# Fitting a minibinder to a Natronolimnohabitans transcriptional regulator

The site on this transcriptional regulator from Natronolimnohabitans poses a mixed chemical problem. Exposed proline, leucine and cysteine side chains sit among glutamates, arginines and small polar residues, spread over strands, loops and helical segments. A binder has to cover the nonpolar patches while leaving the charged groups either paired or in water.

The target sequence, which may be one domain of the protein: MGQLRTELYDSLSNHHRRRLLLELLTESPRTASISRVDDETERLEFHHVHLPKLDDYGFIEWHRSLCCIERGPRFDDARPILEQVAADTDRFSTCN

The starting design, an 84-residue minibinder: SKARYLRKLREGLERAREQGSDPLVIAILERLIEFVENLPAERVTVRAIAEFLEGEKAKAPEEKKELVADLAKMVGEILFGNNN

All structures and binding effects described here come from computation, and none has been measured.

At the start, the binder's helix 3 sets V46 against target P29, H63 and E70, and I49 and A50 against L66. On the same helix, R47 forms a salt bridge with target E61 and E54 hydrogen-bonds to S65. Helix 4 meets target S65, L66 and C67 through A72, V75 and K73, respectively. In the binder's C-terminal tail, F80 rests on target P29, R30 and C68, and N82 hydrogen-bonds to E27.

Each round makes one mutation in the parent, meaning the best design so far, and is judged against that parent.

## 1. F80A in the tail

F80A gives a better predicted binder and becomes the parent. The phenylalanine lies across target P29, R30 and C68, whereas alanine keeps only R30. The rest of the interface shifts too: binder Y5 reaches P29 and the backbone of R47 hydrogen-bonds to target E70, while I49, A72 and V75 ease away from target S65 and L66. The ring may have been holding the binder out of a more favorable seating.

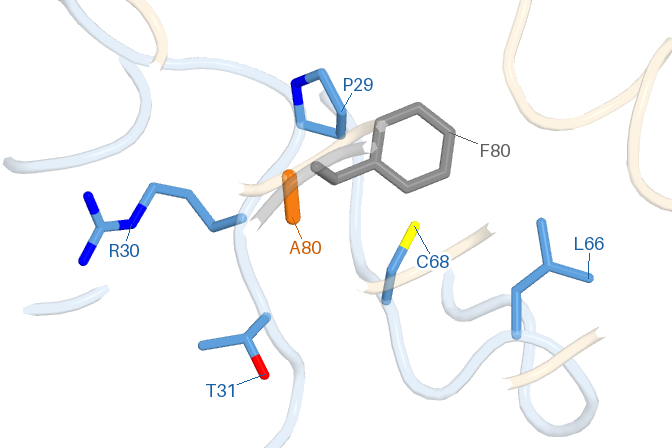
F80A beside target P29, R30, T31, L66 and C68, with the old side chain in gray, the new one in orange and target residues in blue. Throughout, dashed lines are the polar contacts of just the one model drawn; the discussion ignores those that don't recur across predictions.

## 2. I49Y on helix 3

I49Y is expected to hurt binding and is dropped. Isoleucine only grazes target L66, and the larger tyrosine does no more. Binder V75 regains L66, but Y5 leaves P29, and R47 loses its contact with H63 and its backbone hydrogen bond to E70. Making room for the ring probably disturbs the seating reached in round 1.

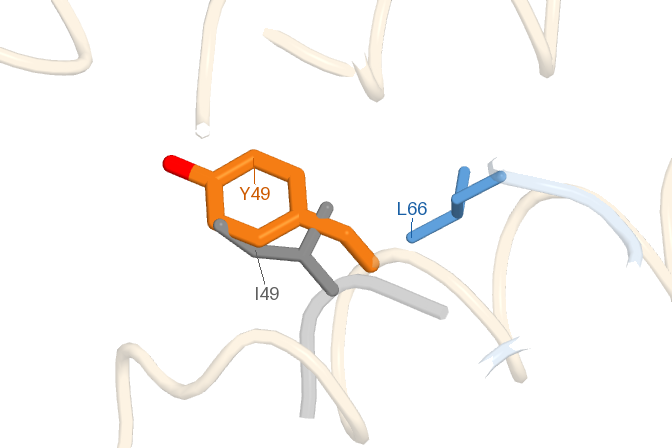
I49Y with target L66.

## 3. A72M on helix 4

With A72M, the design is a better predicted binder, and the mutation is carried forward. Alanine scarcely reaches target S65 and L66, while methionine lies against both. A flexible, nonpolar side chain can mold itself to an exposed leucine, so the added coverage is a plausible source of the gain.

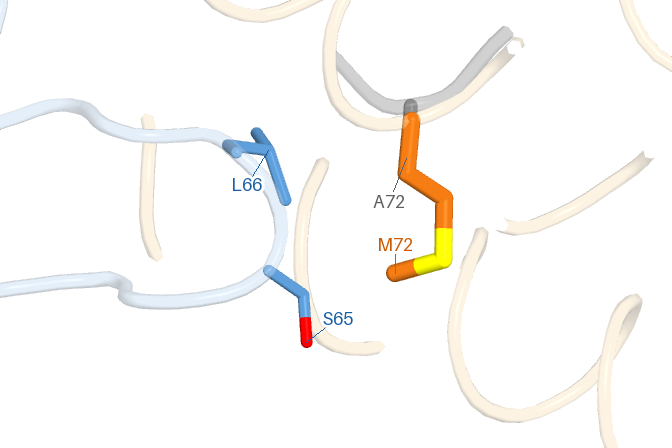
A72M with target S65 and L66.

## 4. A80D in the tail

A80D makes a poorer predicted binder, so alanine stays. Alanine simply touches target R30. Aspartate adds a salt bridge to it, contacts T31 and hydrogen-bonds to the T31 backbone, and binder G81 gains a backbone hydrogen bond with P29.

These richer contacts do not explain the loss. One possibility is that stripping water from the carboxylate costs more than its new partners repay.

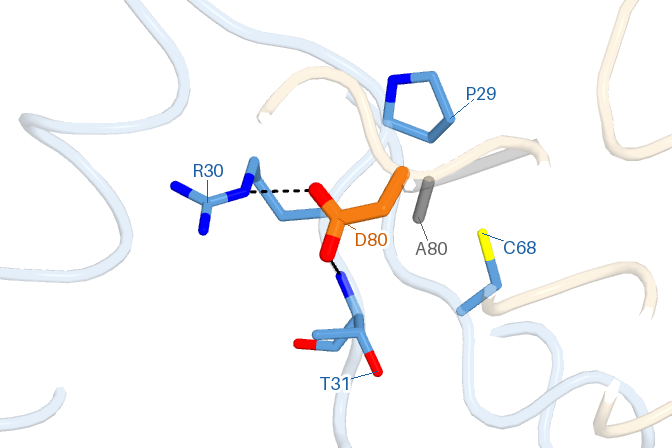
A80D with target P29, R30, T31 and C68.

## 5. K73I on helix 4

K73I leaves predicted binding about the same and is not kept. Lysine rests against target C67, and isoleucine retains that contact while extending to L66. Either lysine's hydrocarbon stem or a branched nonpolar group seems adequate here, with no evident need for the positive charge.

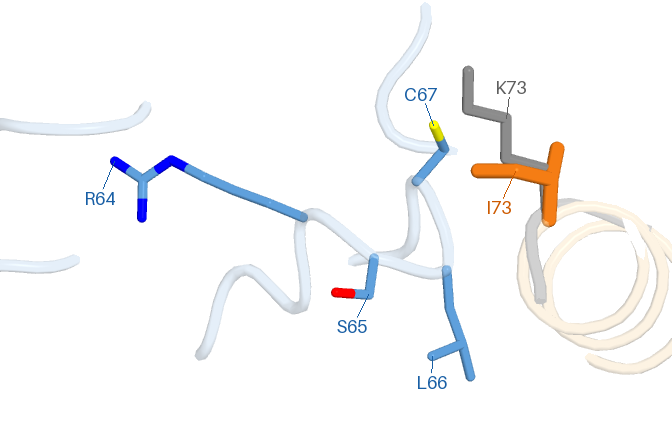
K73I with target R64, S65, L66 and C67.

## 6. E54A on helix 3

E54A is expected neither to help nor to hurt, and the parent stands. The glutamate's hydrogen bond to target S65 disappears, and alanine makes no lasting contact in its place. Elsewhere, binder A80 picks up target T31. The lost bond may be worth little because water can satisfy both partners about as well.

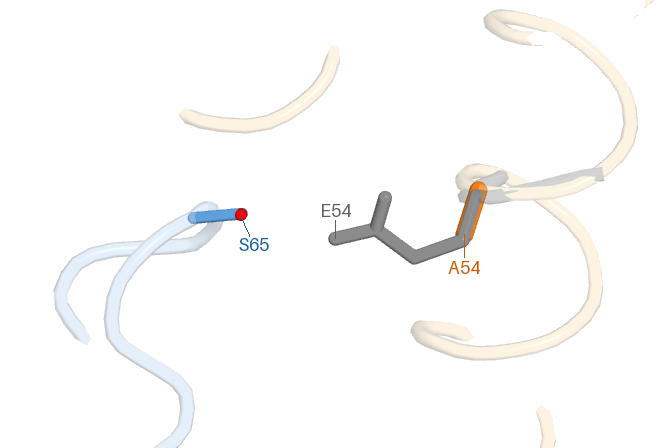
E54A with target S65.

## 7. V46Y on helix 3

V46Y yields a far poorer predicted binder and is discarded. Valine nestles among target P29, H63, C68 and E70, and its backbone hydrogen-bonds to E70. With tyrosine, the complex cannot be placed reliably, so there are no new contacts to interpret. The parent's geometry suggests that the space is too tight for an aromatic ring.

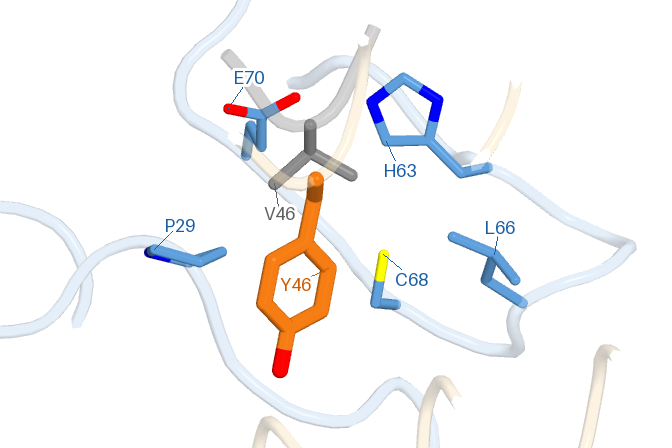
V46Y with target P29, H63, L66, C68 and E70.

## 8. V46K on helix 3

V46K is expected to hurt badly, and valine is retained. Again, no trustworthy binding arrangement emerges. Nearby target E70 might look like a partner for lysine, but valine's surroundings also include the nonpolar P29 and C68. A long, charged side chain probably fits poorly there and is costly to bury.

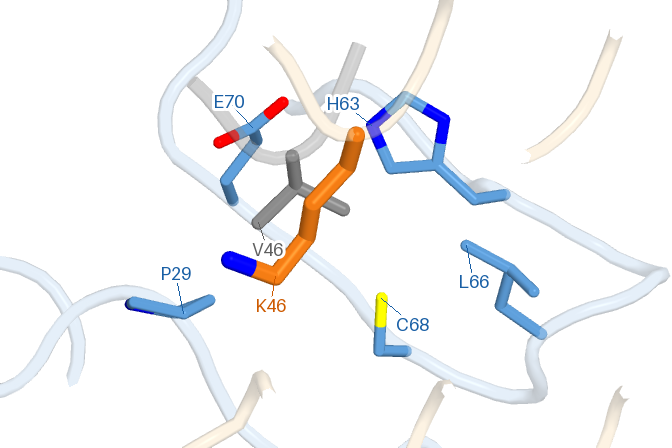
V46K with target P29, H63, L66, C68 and E70.

## 9. V46S on helix 3

V46S produces a much poorer predicted binder and is set aside. The position of the binder on the target is uncertain here as well. Serine is small, so crowding cannot account for every loss at this position. More likely, the hollow between target P29, H63, C68 and E70 needs both the size and the nonpolar surface of valine.

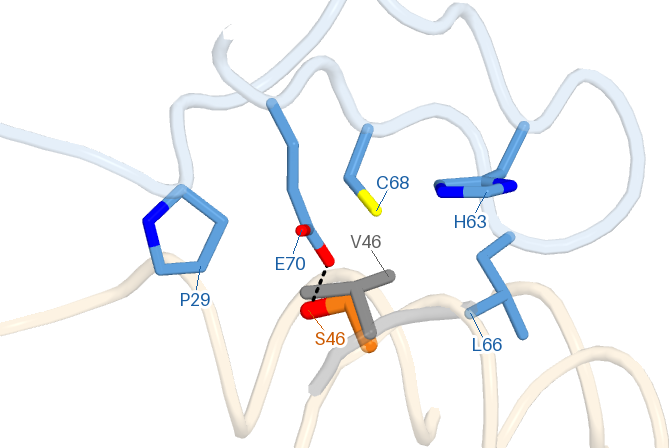
V46S with target P29, H63, L66, C68 and E70.

## 10. T45R in the loop before helix 3

T45R is expected to help, and this design becomes the parent. Threonine only brushes target E70. Arginine lies along E70, forms salt bridges with it and E61, and hydrogen-bonds to the backbone of target R71. Binder A80 also gains contact with T31. Arginine's reach and its broad, positive guanidinium group appear well matched to the acidic face of these strands.

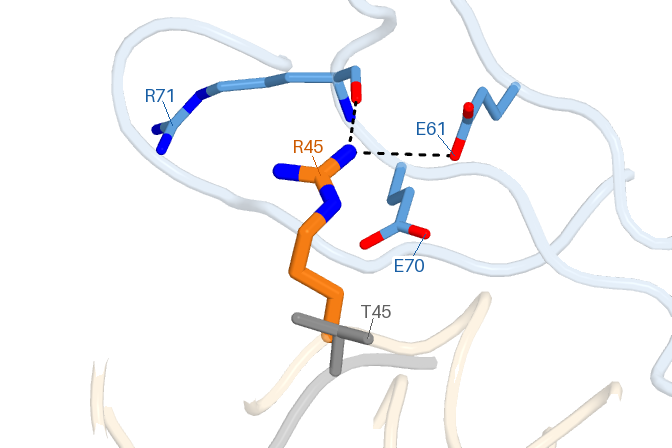
T45R with target E61, E70 and R71.

## 11. G81Y in the tail

G81Y results in a better predicted binder and is adopted. Glycine has no persistent hold on the target. Tyrosine rests against target E27 and S28, its backbone hydrogen-bonds to that of P29, and binder N83 gains a hydrogen bond to R30. The ring adds covered surface, and replacing a flexible glycine may also help the tail settle along this target loop.

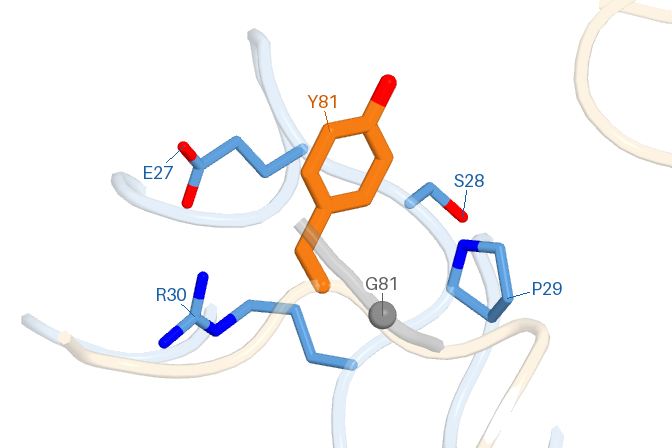
G81Y with target E27, S28, P29 and R30.

## 12. I49V on helix 3

I49V makes no real difference to predicted binding, so isoleucine remains. Both residues merely skim target L66. Together with round 2, this suggests a position that contributes little directly, accepting a slightly smaller aliphatic side chain more readily than a bulky ring.

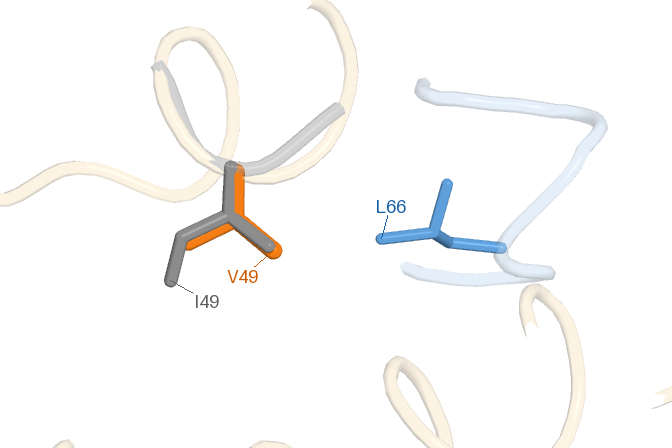
I49V with target L66.

## 13. Y81F in the tail

After Y81F, predicted binding is essentially unchanged, and the parent keeps its tyrosine. Phenylalanine preserves the contacts with target E27 and S28 and the backbone hydrogen bond with P29, and adds a backbone bond with T31. The hydroxyl therefore looks dispensable, leaving the ring and backbone as the likely contributors.

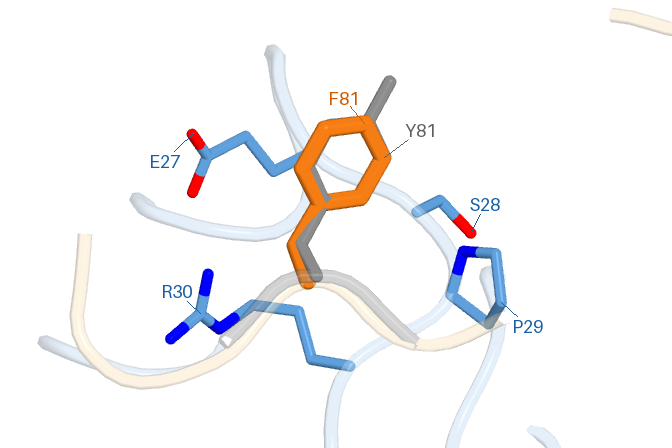
Y81F with target E27, S28, P29 and R30.

## 14. M72R on helix 4

M72R is predicted to bind about as well as the parent and is not carried forward. Methionine covers target S65 and L66, whereas arginine touches and hydrogen-bonds to S65 alone. Binder A50 also loses L66, and E54 loses its bond to S65. The new bond may offset these losses, or this region may matter little in the current parent.

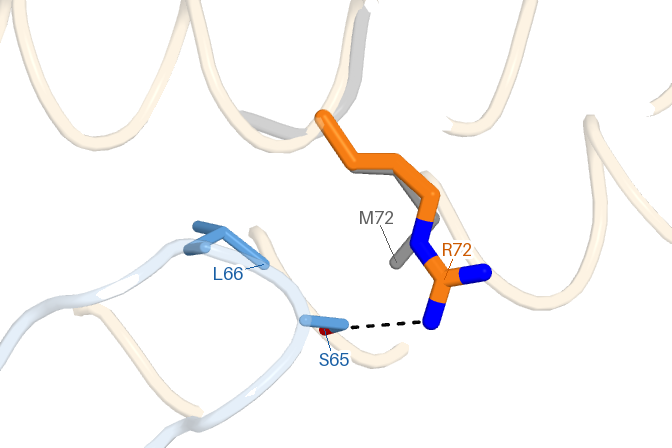
M72R with target S65 and L66.

## 15. A69S on helix 4

A69S has no clear effect on predicted binding, and alanine stays. Both residues sit at the fringe of the interface, only faintly in contact with target S65. The added hydroxyl finds no target partner and presumably faces water.

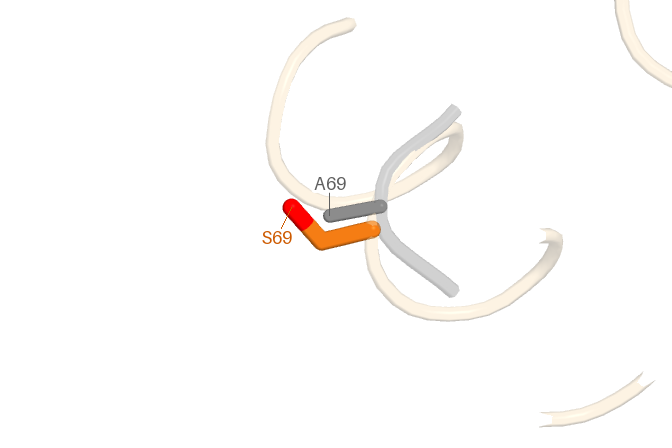
A69S, with no target residue close enough to be drawn.

## 16. M72A on helix 4

M72A, a return to the starting residue, is about level with the parent in predicted binding, and methionine is retained. Close contact with target S65 and L66 dwindles to a light touch, while binder A50 loses L66 and E54 loses S65.

The opposite mutation is expected to help in round 3, and the contacts do not explain the mismatch. With R45 and Y81 now present, the binder may depend less on position 72, which would also fit the tolerance of arginine there.

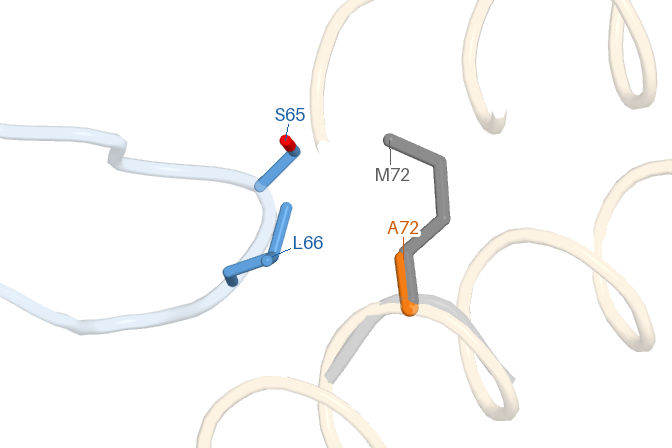
M72A with target S65 and L66.

## 17. R45S in the loop before helix 3

R45S gives a poorer predicted binder, so arginine stays. The salt bridges with target E61 and E70 and the hydrogen bond to the R71 backbone all disappear. Serine, like the original threonine, hardly reaches E70. Both comparisons suggest that this position benefits from a long, positive side chain that a short hydroxyl-bearing one cannot replace.

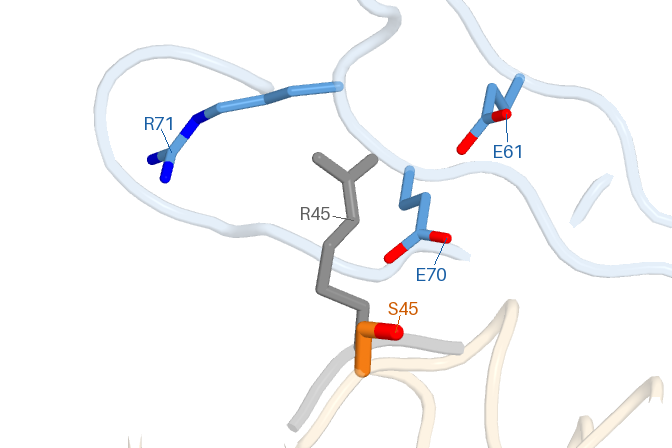
R45S with target E61, E70 and R71.

## The resulting design and what this target asks for

The best design is the one from round 11, carrying T45R, A72M, F80A and G81Y. It is a far better predicted binder than the starting design, and its interface is modelled with confidence.

Its sequence: SKARYLRKLREGLERAREQGSDPLVIAILERLIEFVENLPAERVRVRAIAEFLEGEKAKAPEEKKELVADLMKMVGEILAYNNN

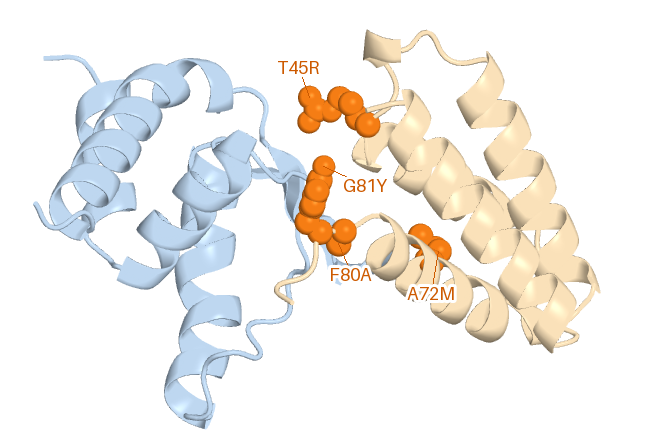
The whole final complex, with the target in pale blue, the binder in pale orange and the side chains that differ from the start as orange spheres.

The predictions favor an interface built around binder positions 45 to 47. Position 46 wants a compact, nonpolar side chain among target P29, H63, C68 and E70, and valine is far ahead of the aromatic, charged and small polar replacements tried. Position 45 favors arginine, which reaches target E61, E70 and the R71 backbone. Binder R47 also pairs with E61, and Y5 covers P29, though neither is tested by mutation.

Along the target loop from E27 to T31, the predictions favor a small, neutral residue at binder position 80 followed by an aromatic one at 81, either tyrosine or phenylalanine. Around target S65, L66 and C67, the requirements look looser. Methionine is a reasonable choice at binder position 72, although its predicted advantage fades in the later parent, and positions 54, 69 and 73 tolerate the mutations tried.

The choices to avoid, according to the predictions, are tyrosine, lysine or serine at 46, a short polar residue at 45, a bulky ring at 49, and phenylalanine or aspartate at 80. Extra contacts alone are a poor guide, since even a new salt bridge to target R30 can accompany weaker predicted binding.